# Mutating a minibinder against a Myxococcus HK97 gp10 family protein

The target was an HK97 gp10 family phage protein from Myxococcus, possibly a single domain of it, and the binder was a 78-residue minibinder. All structures and changes in binding described here were predicted; none was measured.

Target sequence: MPLKVALDFRLLDKLRKVEGPVLDDLAPLAREHASTVLQASRALVPVGKRDTDGKPPLSTSGFVDGPAVNGEKSSVSATAGYEHEAAGAIHEGFHWGAQRFAEPVHFLRKPARKGRAKFRKAVATQILATLSRLFPSR

Starting binder: QPDEAAADALDGGGWGDGPPSPEQEKEIEEVIRRLASASPKETLEIFKESVASTDDPVMRMFWGDLLEVQAEKLAADQ

Backbone model:
Amino acid sequence: MPLKVALDFRLLDKLRKVEGPVLDDLAPLAREHASTVLQASRALVPVGKRDTDGKPPLSTSGFVDGPAVNGEKSSVSATAGYEHEAAGAIHEGFHWGAQRFAEPVHFLRKPARKGRAKFRKAVATQILATLSRLFPSR
Amino acid sequence: QPDEAAADALDGGGWGDGPPSPEQEKEIEEVIRRLASASPKETLEIFKESVASTDDPVMRMFWGDLLEVQAEKLAADQ
Repeated sequence: MPLKVALDFRLLDKLRKVEGPVLDDLAPLAREHASTVLQASRALVPVGKRDTDGKPPLSTSGFVDGPAVNGEKSSVSATAGYEHEAAGAIHEGFHWGAQRFAEPVHFLRKPARKGRAKFRKAVATQILATLSRLFPSR
Repeated sequence: QPDEAAADALDGGGWGDGPPSPEQEKEIEEVIRRLASASPKETLEIFKESVASTDDPVMRMFWGDLLEVQAEKLAADQ
């Protein structure tokens, strides 16, 4: 199971007349942010061992997917993740009985959280630019 | 016992979880209606008013982000 971060913009559902242009304009930003999160995560992610299928170690299994625009849910999403069988366990940590085997390594959550304010500002900037284009008088 | 990571539930970059509530939808719709005929200065004042009047922390963050960007834009145009 890949470990993923999904990014979406559901607050804009009521902007129906402007929603399509806004979502389309935000789609590249979602992908750019997912890519930024993945790149930052590479400084944190453990190398790991090869998968049971002999696939690459955790640190080289990263991917970016999207963007995806969903007009029915008024959302735009993009994904940054790692496709490795141990990704989730290493990310969240695990126990064997009462003994903790590994502390969490939040190699995706930390970069995603750290970059949130800059991403929101970029999104707000784009929303205003799109609205100015759609309502050019005044 | 490792848990499967809830990567799809990891904190993204939006303003809160899930679709907007009916109250959030009404608030957004009212503001957008006013913005359709607002000048850049009027837009700034609408965002200030929205930040001040909402009791929803998610909406306050949303209007606050828009307020900040609009203010920077007006300052740059001086």

The binder began with a long loop, followed by three helices. Helix 3 lay against a target helix, with binder Leu66 and Val69 covering a patch around target Ala124 and Leu128. Beside them, binder Asp65 and Glu72 formed salt bridges with target Arg120 and Lys121, while helix 1 rested on target Leu11 and Leu15. The long loop set its Trp15 against target Arg120, Val123 and Ile127, and made backbone hydrogen bonds to target Lys4 and His95.

## Trial 1: P20I and V69H

Binder Pro20, in the long loop, lay on target Leu11 and Asp13, and binder Val69 on target Ala124, Thr125 and Leu128. Replacing both gave a large predicted loss and was discarded. The variant could not be placed reliably, though a polar histidine may suit that mostly nonpolar patch poorly.

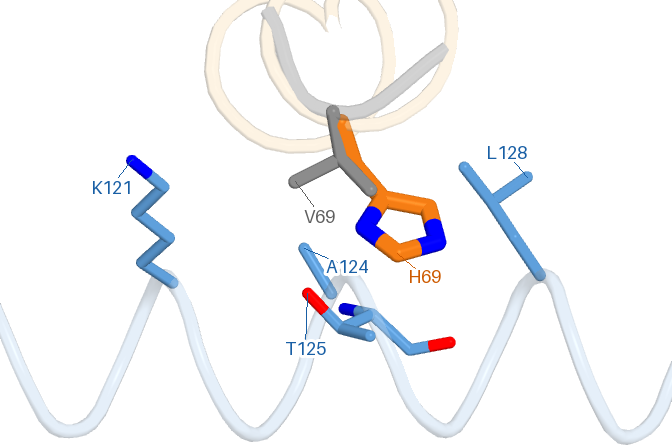
V69H overlaid on the earlier pose, with the old side chain gray, the new one orange, and target Lys121, Ala124, Thr125 and Leu128 blue. The close-ups each come from a single predicted structure, whose polar contacts are dashed; a bond that most other predictions lack is treated as absent in the text.

## Trial 2: S39V and P40S

At the entrance to helix 2, binder Ser39 and Pro40 only grazed target Arg138. Predicted binding was much weaker, so the starting design stayed. No dependable pose emerged. Serine followed by proline often starts a helix well, so the binder's own fold may have suffered.

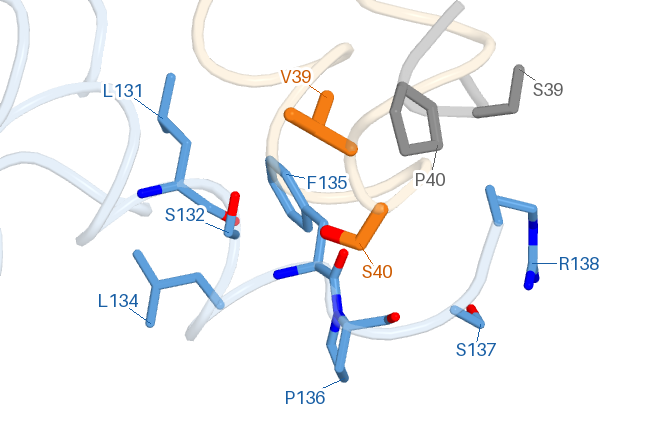
S39V and P40S on the earlier pose, near target Phe135 and Arg138.

## Trial 3: L10K, P20W and I32F

In the binder's loop, Leu10 touched target Val5 and Pro20 touched target Leu11 and Asp13; in its helix 1, Ile32 met target Leu15. The three mutations brought a predicted gain and were carried forward.

The binder shifted. Its Trp20 packed against target Phe9 and Arg10 and hydrogen-bonded to the backbone of target Asp8, while its Phe32 reached target Phe9 and Ile127. Binder Lys10 found no lasting partner, but binder Glu25 gained a salt bridge to target Arg10. The aromatic rings probably buried more nonpolar surface, although no mutation was tested alone.

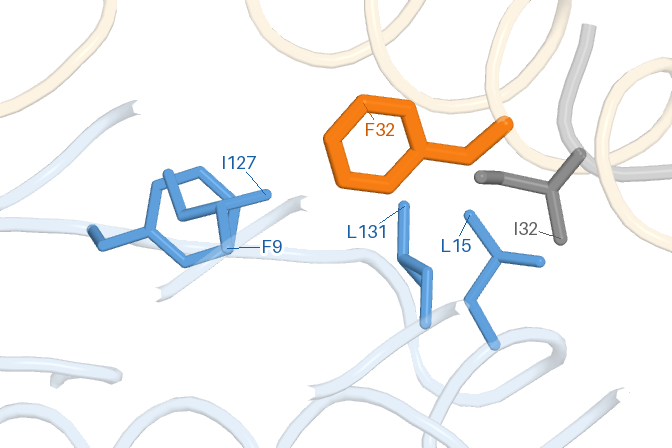
I32F among target Phe9, Leu15, Ile127 and Leu131.

## Trial 4: G13E and W20N

Binder Gly13 brushed target Arg116 and Arg120, and binder Trp20 engaged target Asp8, Phe9 and Arg10. This pair of loop mutations was predicted to be deleterious and was dropped.

In an altered pose, binder Glu13 lay on target Phe9 and binder Asn20 hydrogen-bonded to target Asp13 and Lys14. The salt bridge to target Arg10 vanished. The new polar contacts apparently could not replace a broad indole ring.

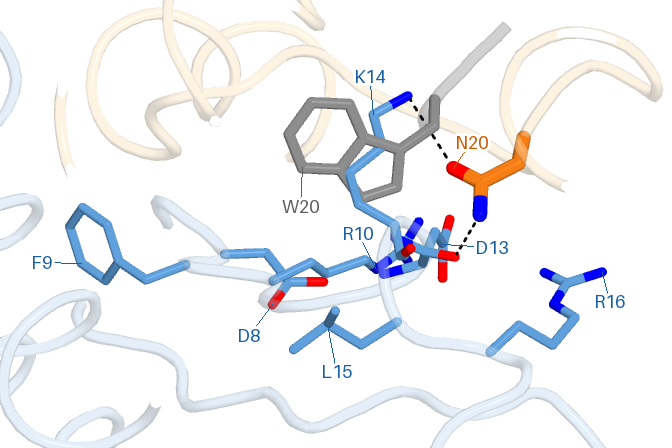
W20N beside the target stretch that includes Asp8, Phe9, Asp13 and Lys14.

## Trial 5: G16E and D17V

Also in the loop, binder Gly16 skimmed target Ala6 and Leu7, and binder Asp17 formed a salt bridge with target Arg120. The result was a predicted loss, leaving the trial 3 design in place.

Binder Glu16 hardly reached target Asp8, binder Val17 held nothing, and the shifted binder lost its Trp20 hydrogen bond. Losing either the charge pair or glycine's flexibility could have been responsible.

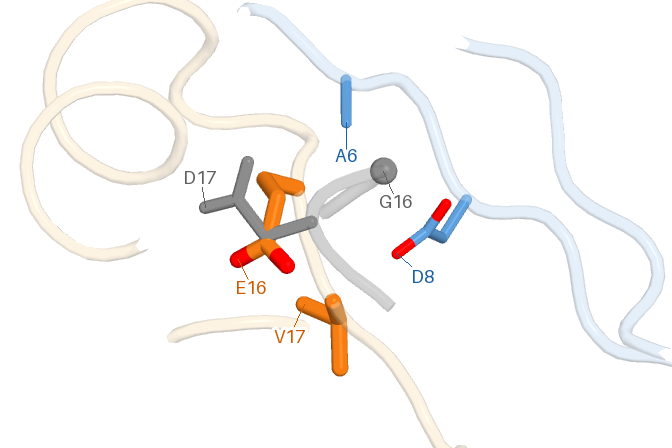
G16E and D17V near target Ala6 and Asp8, with the old binder overlaid on the new pose.

## Trial 6: K10L and L66F

Binder Lys10 had no stable contact, while binder Leu66 sat on target Ala124, Ile127 and Leu128. With leucine restored at one site and phenylalanine at the other, predicted binding was stronger, and this became the best design so far.

Binder Phe66 kept the same partners, but the pose changed. Binder Leu10 nestled among target Met1, Leu3, His91, Leu108 and Arg109, pairing its backbone with target Pro2 and Lys4. Binder Asp3 gained hydrogen bonds to target Gly93 and His95 and a salt bridge to target Arg100, although the bridge to target Arg10 was lost.

Leucine plausibly anchored the loop in a largely hydrophobic site. It had not occupied that site in the starting design, so its fit probably depended on the other mutations.

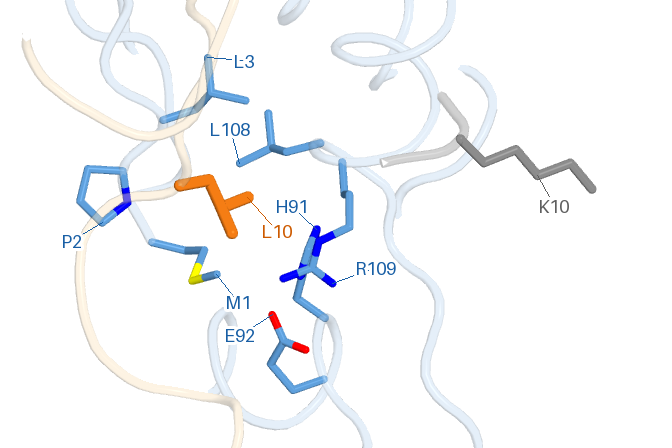
K10L among target Met1, Leu3, His91 and Leu108, with the old binder on the new pose.

## Trial 7: A5R and F62R

Binder Ala5, in the loop, had no regular partner, and Phe62 in binder helix 3 packed against target Phe9. A large predicted loss ruled out the two arginines. There was no trustworthy pose to inspect, but exchanging an aromatic contact for a charge was a likely cost.

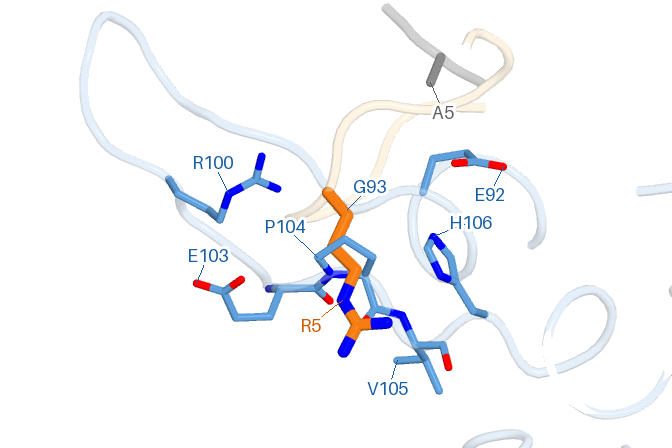
A5R on the earlier pose, near target Glu92, Arg100 and Glu103.

## Trial 8: D3L and I28W

Binder Asp3 held target Gly93, Phe94, His95 and Arg100, whereas Ile28 in binder helix 1 just reached target Phe9. The mutations were predicted to be strongly deleterious and were not kept. The binder's placement became uncertain. Leucine cannot reproduce aspartate's salt bridge, and tryptophan may have crowded its neighbours.

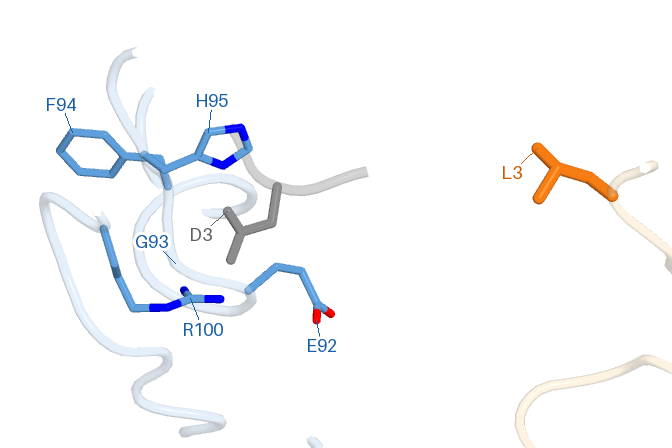
D3L on the earlier pose, beside target Gly93, His95 and Arg100.

## Trial 9: G13L and F66V

The backbone of binder Gly13 hydrogen-bonded to target Arg116, and binder Phe66 covered target Ala124, Ile127 and Leu128. Predicted binding fell sharply, and the variant, which had no convincing pose, was set aside. Leucine might have obstructed the loop's close approach, while valine might have underfilled the hydrophobic patch.

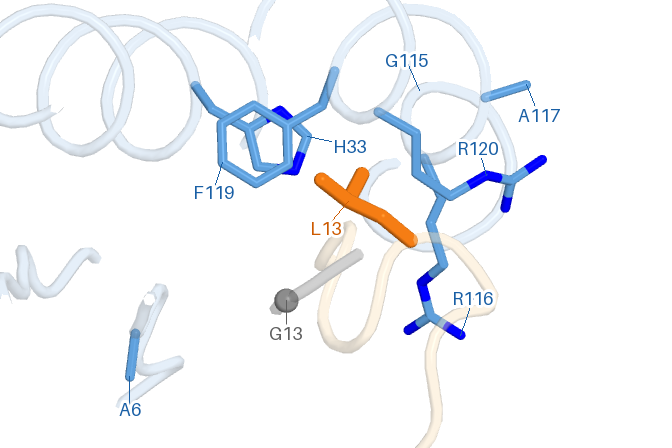
G13L on the earlier pose, near target His33, Arg116 and Arg120.

## Trial 10: A5M and V69R

Binder Ala5 was unengaged, and binder Val69 rested on target Lys121, Thr125 and Leu128. These mutations produced a large predicted loss and were rejected.

Binder Met5 found target Met1, His91 and Glu92, and binder Arg69 lay on target Lys121, Ala124 and Thr125. However, the binder moved and lost its N-terminal hydrogen bonds to target Gly93 and His95. Placing arginine beside a lysine may also have been repulsive.

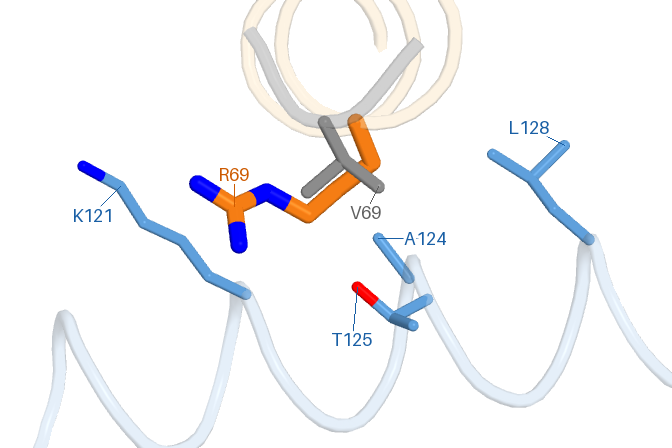
V69R with target Lys121, Ala124, Thr125 and Leu128.

## Trial 11: A6R and D11E

In the loop, binder Ala6 lightly touched target Gly88, and the backbone of binder Asp11 bonded to target Arg116. Predicted binding was weaker, so neither mutation was retained.

Neither new residue made a persistent contact, and the N-terminal hydrogen bonds broke as the pose shifted. The loop's conformation may be sensitive even to side chains that contribute little directly.

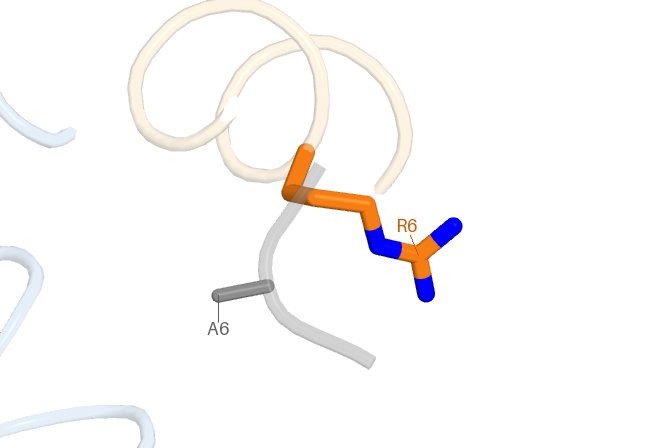
A6R with the old binder on the new pose and no target residue near enough to draw.

## Trial 12: Q1T, F62W and V69M

Binder Gln1 paired its backbone with target His95, binder Phe62 met target Phe9, and binder Val69 touched target Lys121, Thr125 and Leu128. The combination was discarded after a large predicted loss.

In the displaced binder, Thr1 and Trp62 had no stable partners, and Met69 kept only target Lys121. Larger side chains seem to have disturbed the seating of helix 3.

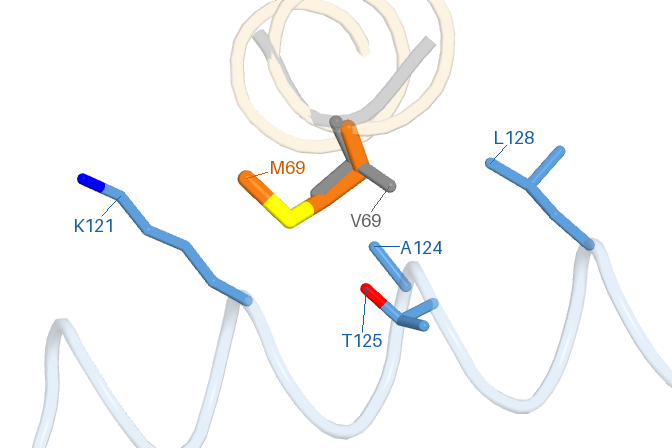
V69M beside target Lys121, Ala124, Thr125 and Leu128.

## Trial 13: W20P and V69I

Binder Trp20 packed and hydrogen-bonded at target Asp8, while binder Val69 lay against target Lys121, Thr125 and Leu128. Predicted binding was far weaker than for the best design so far, which stood.

Binder Ile69 still touched target Thr125 and Leu128, but binder Pro20 was disengaged and the N-terminal bonds disappeared in a shifted pose. Losing the indole was a plausible cause, though isoleucine's extra bulk could not be excluded.

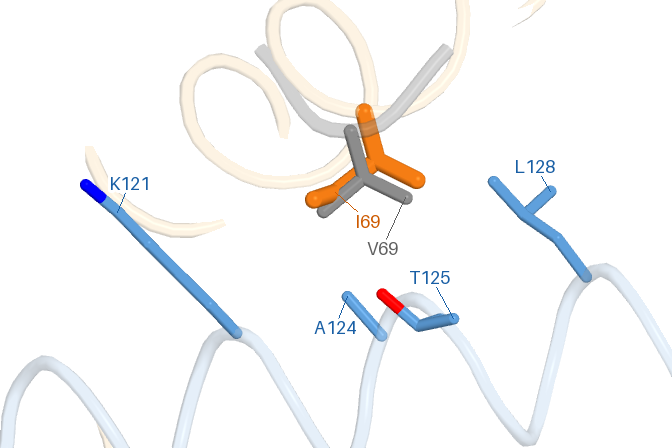
V69I against target Lys121, Ala124, Thr125 and Leu128.

## Trial 14: A5H, T43W and M61W

Binder Ala5 had no firm contact, Thr43 in binder helix 2 grazed target Arg138, and Met61 in binder helix 3 lay on target Arg120. The set was predicted to be deleterious and was dropped.

Binder Trp43 gained target Leu128, Leu131 and Ser132, binder Trp61 stayed on target Arg120, and binder His5 remained free. The added packing apparently did not offset losing the N-terminal hydrogen bonds.

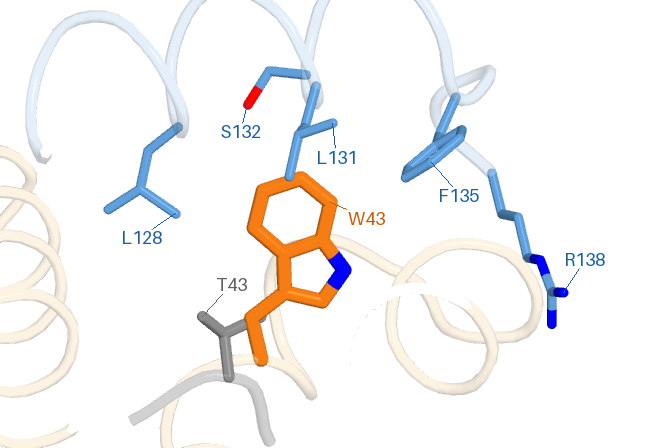
T43W with target Leu128, Leu131, Ser132, Phe135 and Arg138.

## Trial 15: A38E and M61Y

Binder Ala38, in the loop after helix 1, offered its backbone to target Arg138, and binder Met61 packed against target Arg120. A large predicted loss followed, and the mutations went no further. Without a reliable pose, the contacts could not explain it.

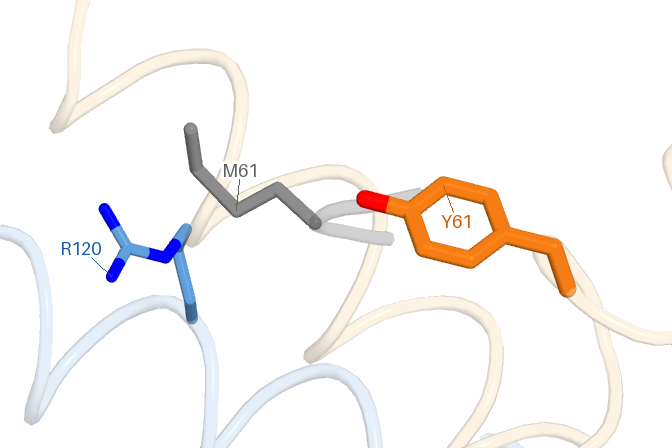
M61Y on the earlier pose, next to target Arg120.

## Trial 16: D3E, E25Q and F62T

Binder Asp3 engaged target Gly93 through His95 and Arg100, binder Glu25 lay on target Arg10, and binder Phe62 on target Phe9. Predicted binding was much weaker, and the trial 6 design remained.

In the rearranged binder, Glu3 had no lasting contact, and Gln25 and Thr62 made only glancing ones. Its Trp15 moved to target Leu3, Lys4 and Arg109, suggesting that the loop had slipped out of register.

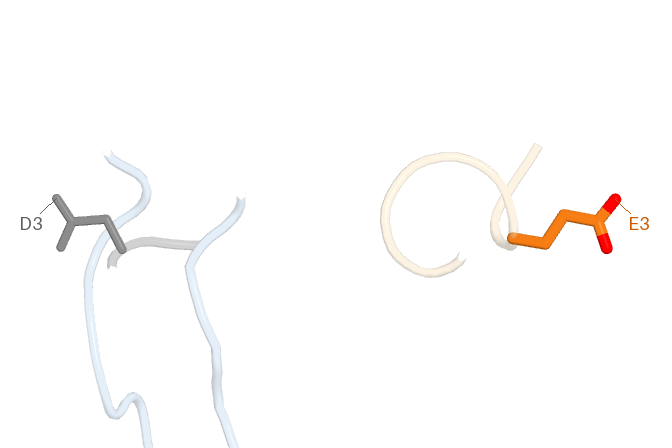
D3E with the old binder on the new pose and no target residue within drawing range.

## Trial 17: Q1E and D3E

Binder Gln1 bonded to the backbone of target His95, alongside binder Asp3 and its links to target Gly93, His95 and Arg100. The two glutamates gave a predicted loss and were not adopted.

Neither held the target, and the binder shifted, giving up backbone bonds to target Arg116 and Arg138. Keeping the charge at binder position 3 was not sufficient here, perhaps because the site favors aspartate's shorter reach.

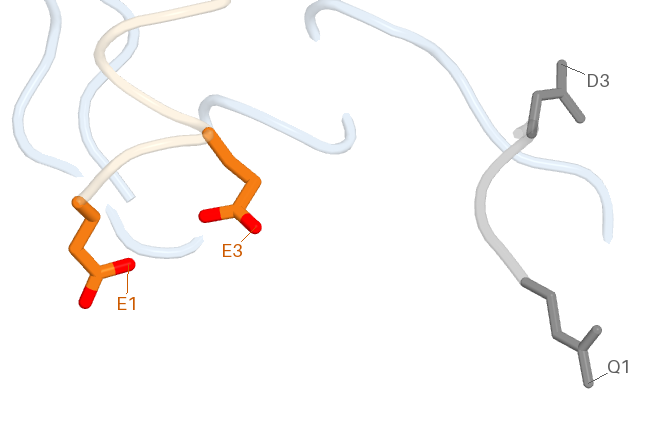
Q1E and D3E with the old binder on the new pose and no target residue close enough to show.

## Trial 18: L10Y and Q70M

Binder Leu10 sat among target Met1, Leu3, His91, Leu108 and Arg109, while Gln70 in binder helix 3 brushed target Leu128. The pair weakened predicted binding and was left behind.

Binder Met70 packed against target Leu128, but binder Tyr10 lay on target Ala112 instead, and the N-terminal bonds were lost. Tyrosine was probably too large or too polar for the leucine site.

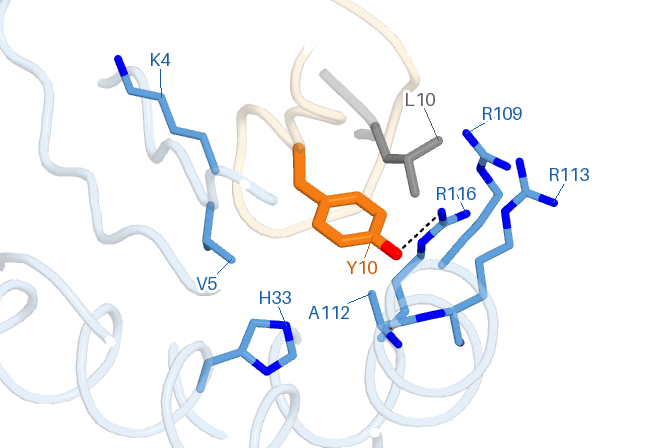
L10Y near target Arg109, Ala112 and Arg113, with the old binder on the new pose.

## Trial 19: D3L, F32S and R33L

Binder Asp3 gripped the target around His95 and Arg100. In helix 1, binder Phe32 bridged target Leu11, Ile127 and Leu131, and binder Arg33 skimmed target Leu15. The mutations were predicted to be strongly deleterious and were discarded.

Binder Leu33 settled on target Leu15, which binder Ser32 scarcely reached, and binder Leu3 had no stable partner. The variant had probably lost a polar anchor and a hydrophobic one together.

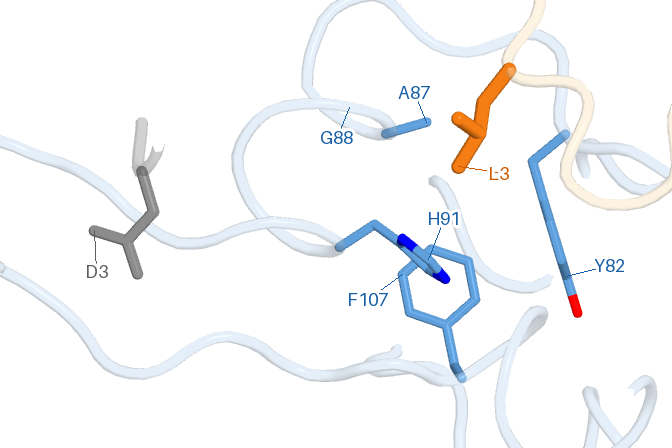
D3L near target Tyr82, His91 and Phe107, with the old binder on the new pose.

## The best design and what the target favors

The best design overall came from trial 6, with far stronger predicted binding than the start. It carried P20W, I32F and L66F, with binder position 10 back at leucine.

Final binder: QPDEAAADALDGGGWGDGPWSPEQEKEIEEVFRRLASASPKETLEIFKESVASTDDPVMRMFWGDFLEVQAEKLAADQ

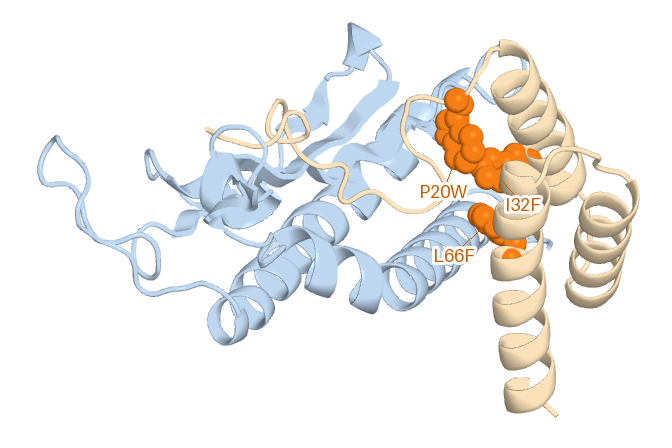
The final complex, with the target pale blue, the binder pale orange, and side chains that differ from the start as orange spheres.

Because mutations always came in groups, preferences at single positions remain inferences. The predictions favor aromatic side chains at binder positions 32, 62 and 66, covering target Phe9, Leu11, Ala124, Ile127, Leu128 and Leu131. Beside these they favor a compact valine at binder position 69, and acidic binder residues at 65 and 68 facing target Arg120 and Lys121.

In the binder's loop, they favor Asp3 for target His95 and Arg100, Leu10 for the site around target Leu3 and Leu108, Trp15 on target Arg120 and Val123, and Trp20 at target Asp8. Binder Gly12 through Gly14 supply backbone hydrogen bonds.

The predictions argue against replacing binder Phe62 or Val69, since every variant that did so suffered a large predicted loss. They also disfavor shrinking the aromatic anchors, adding side chains at binder Gly13, and gaining local packing at the expense of the N-terminal hydrogen bonds.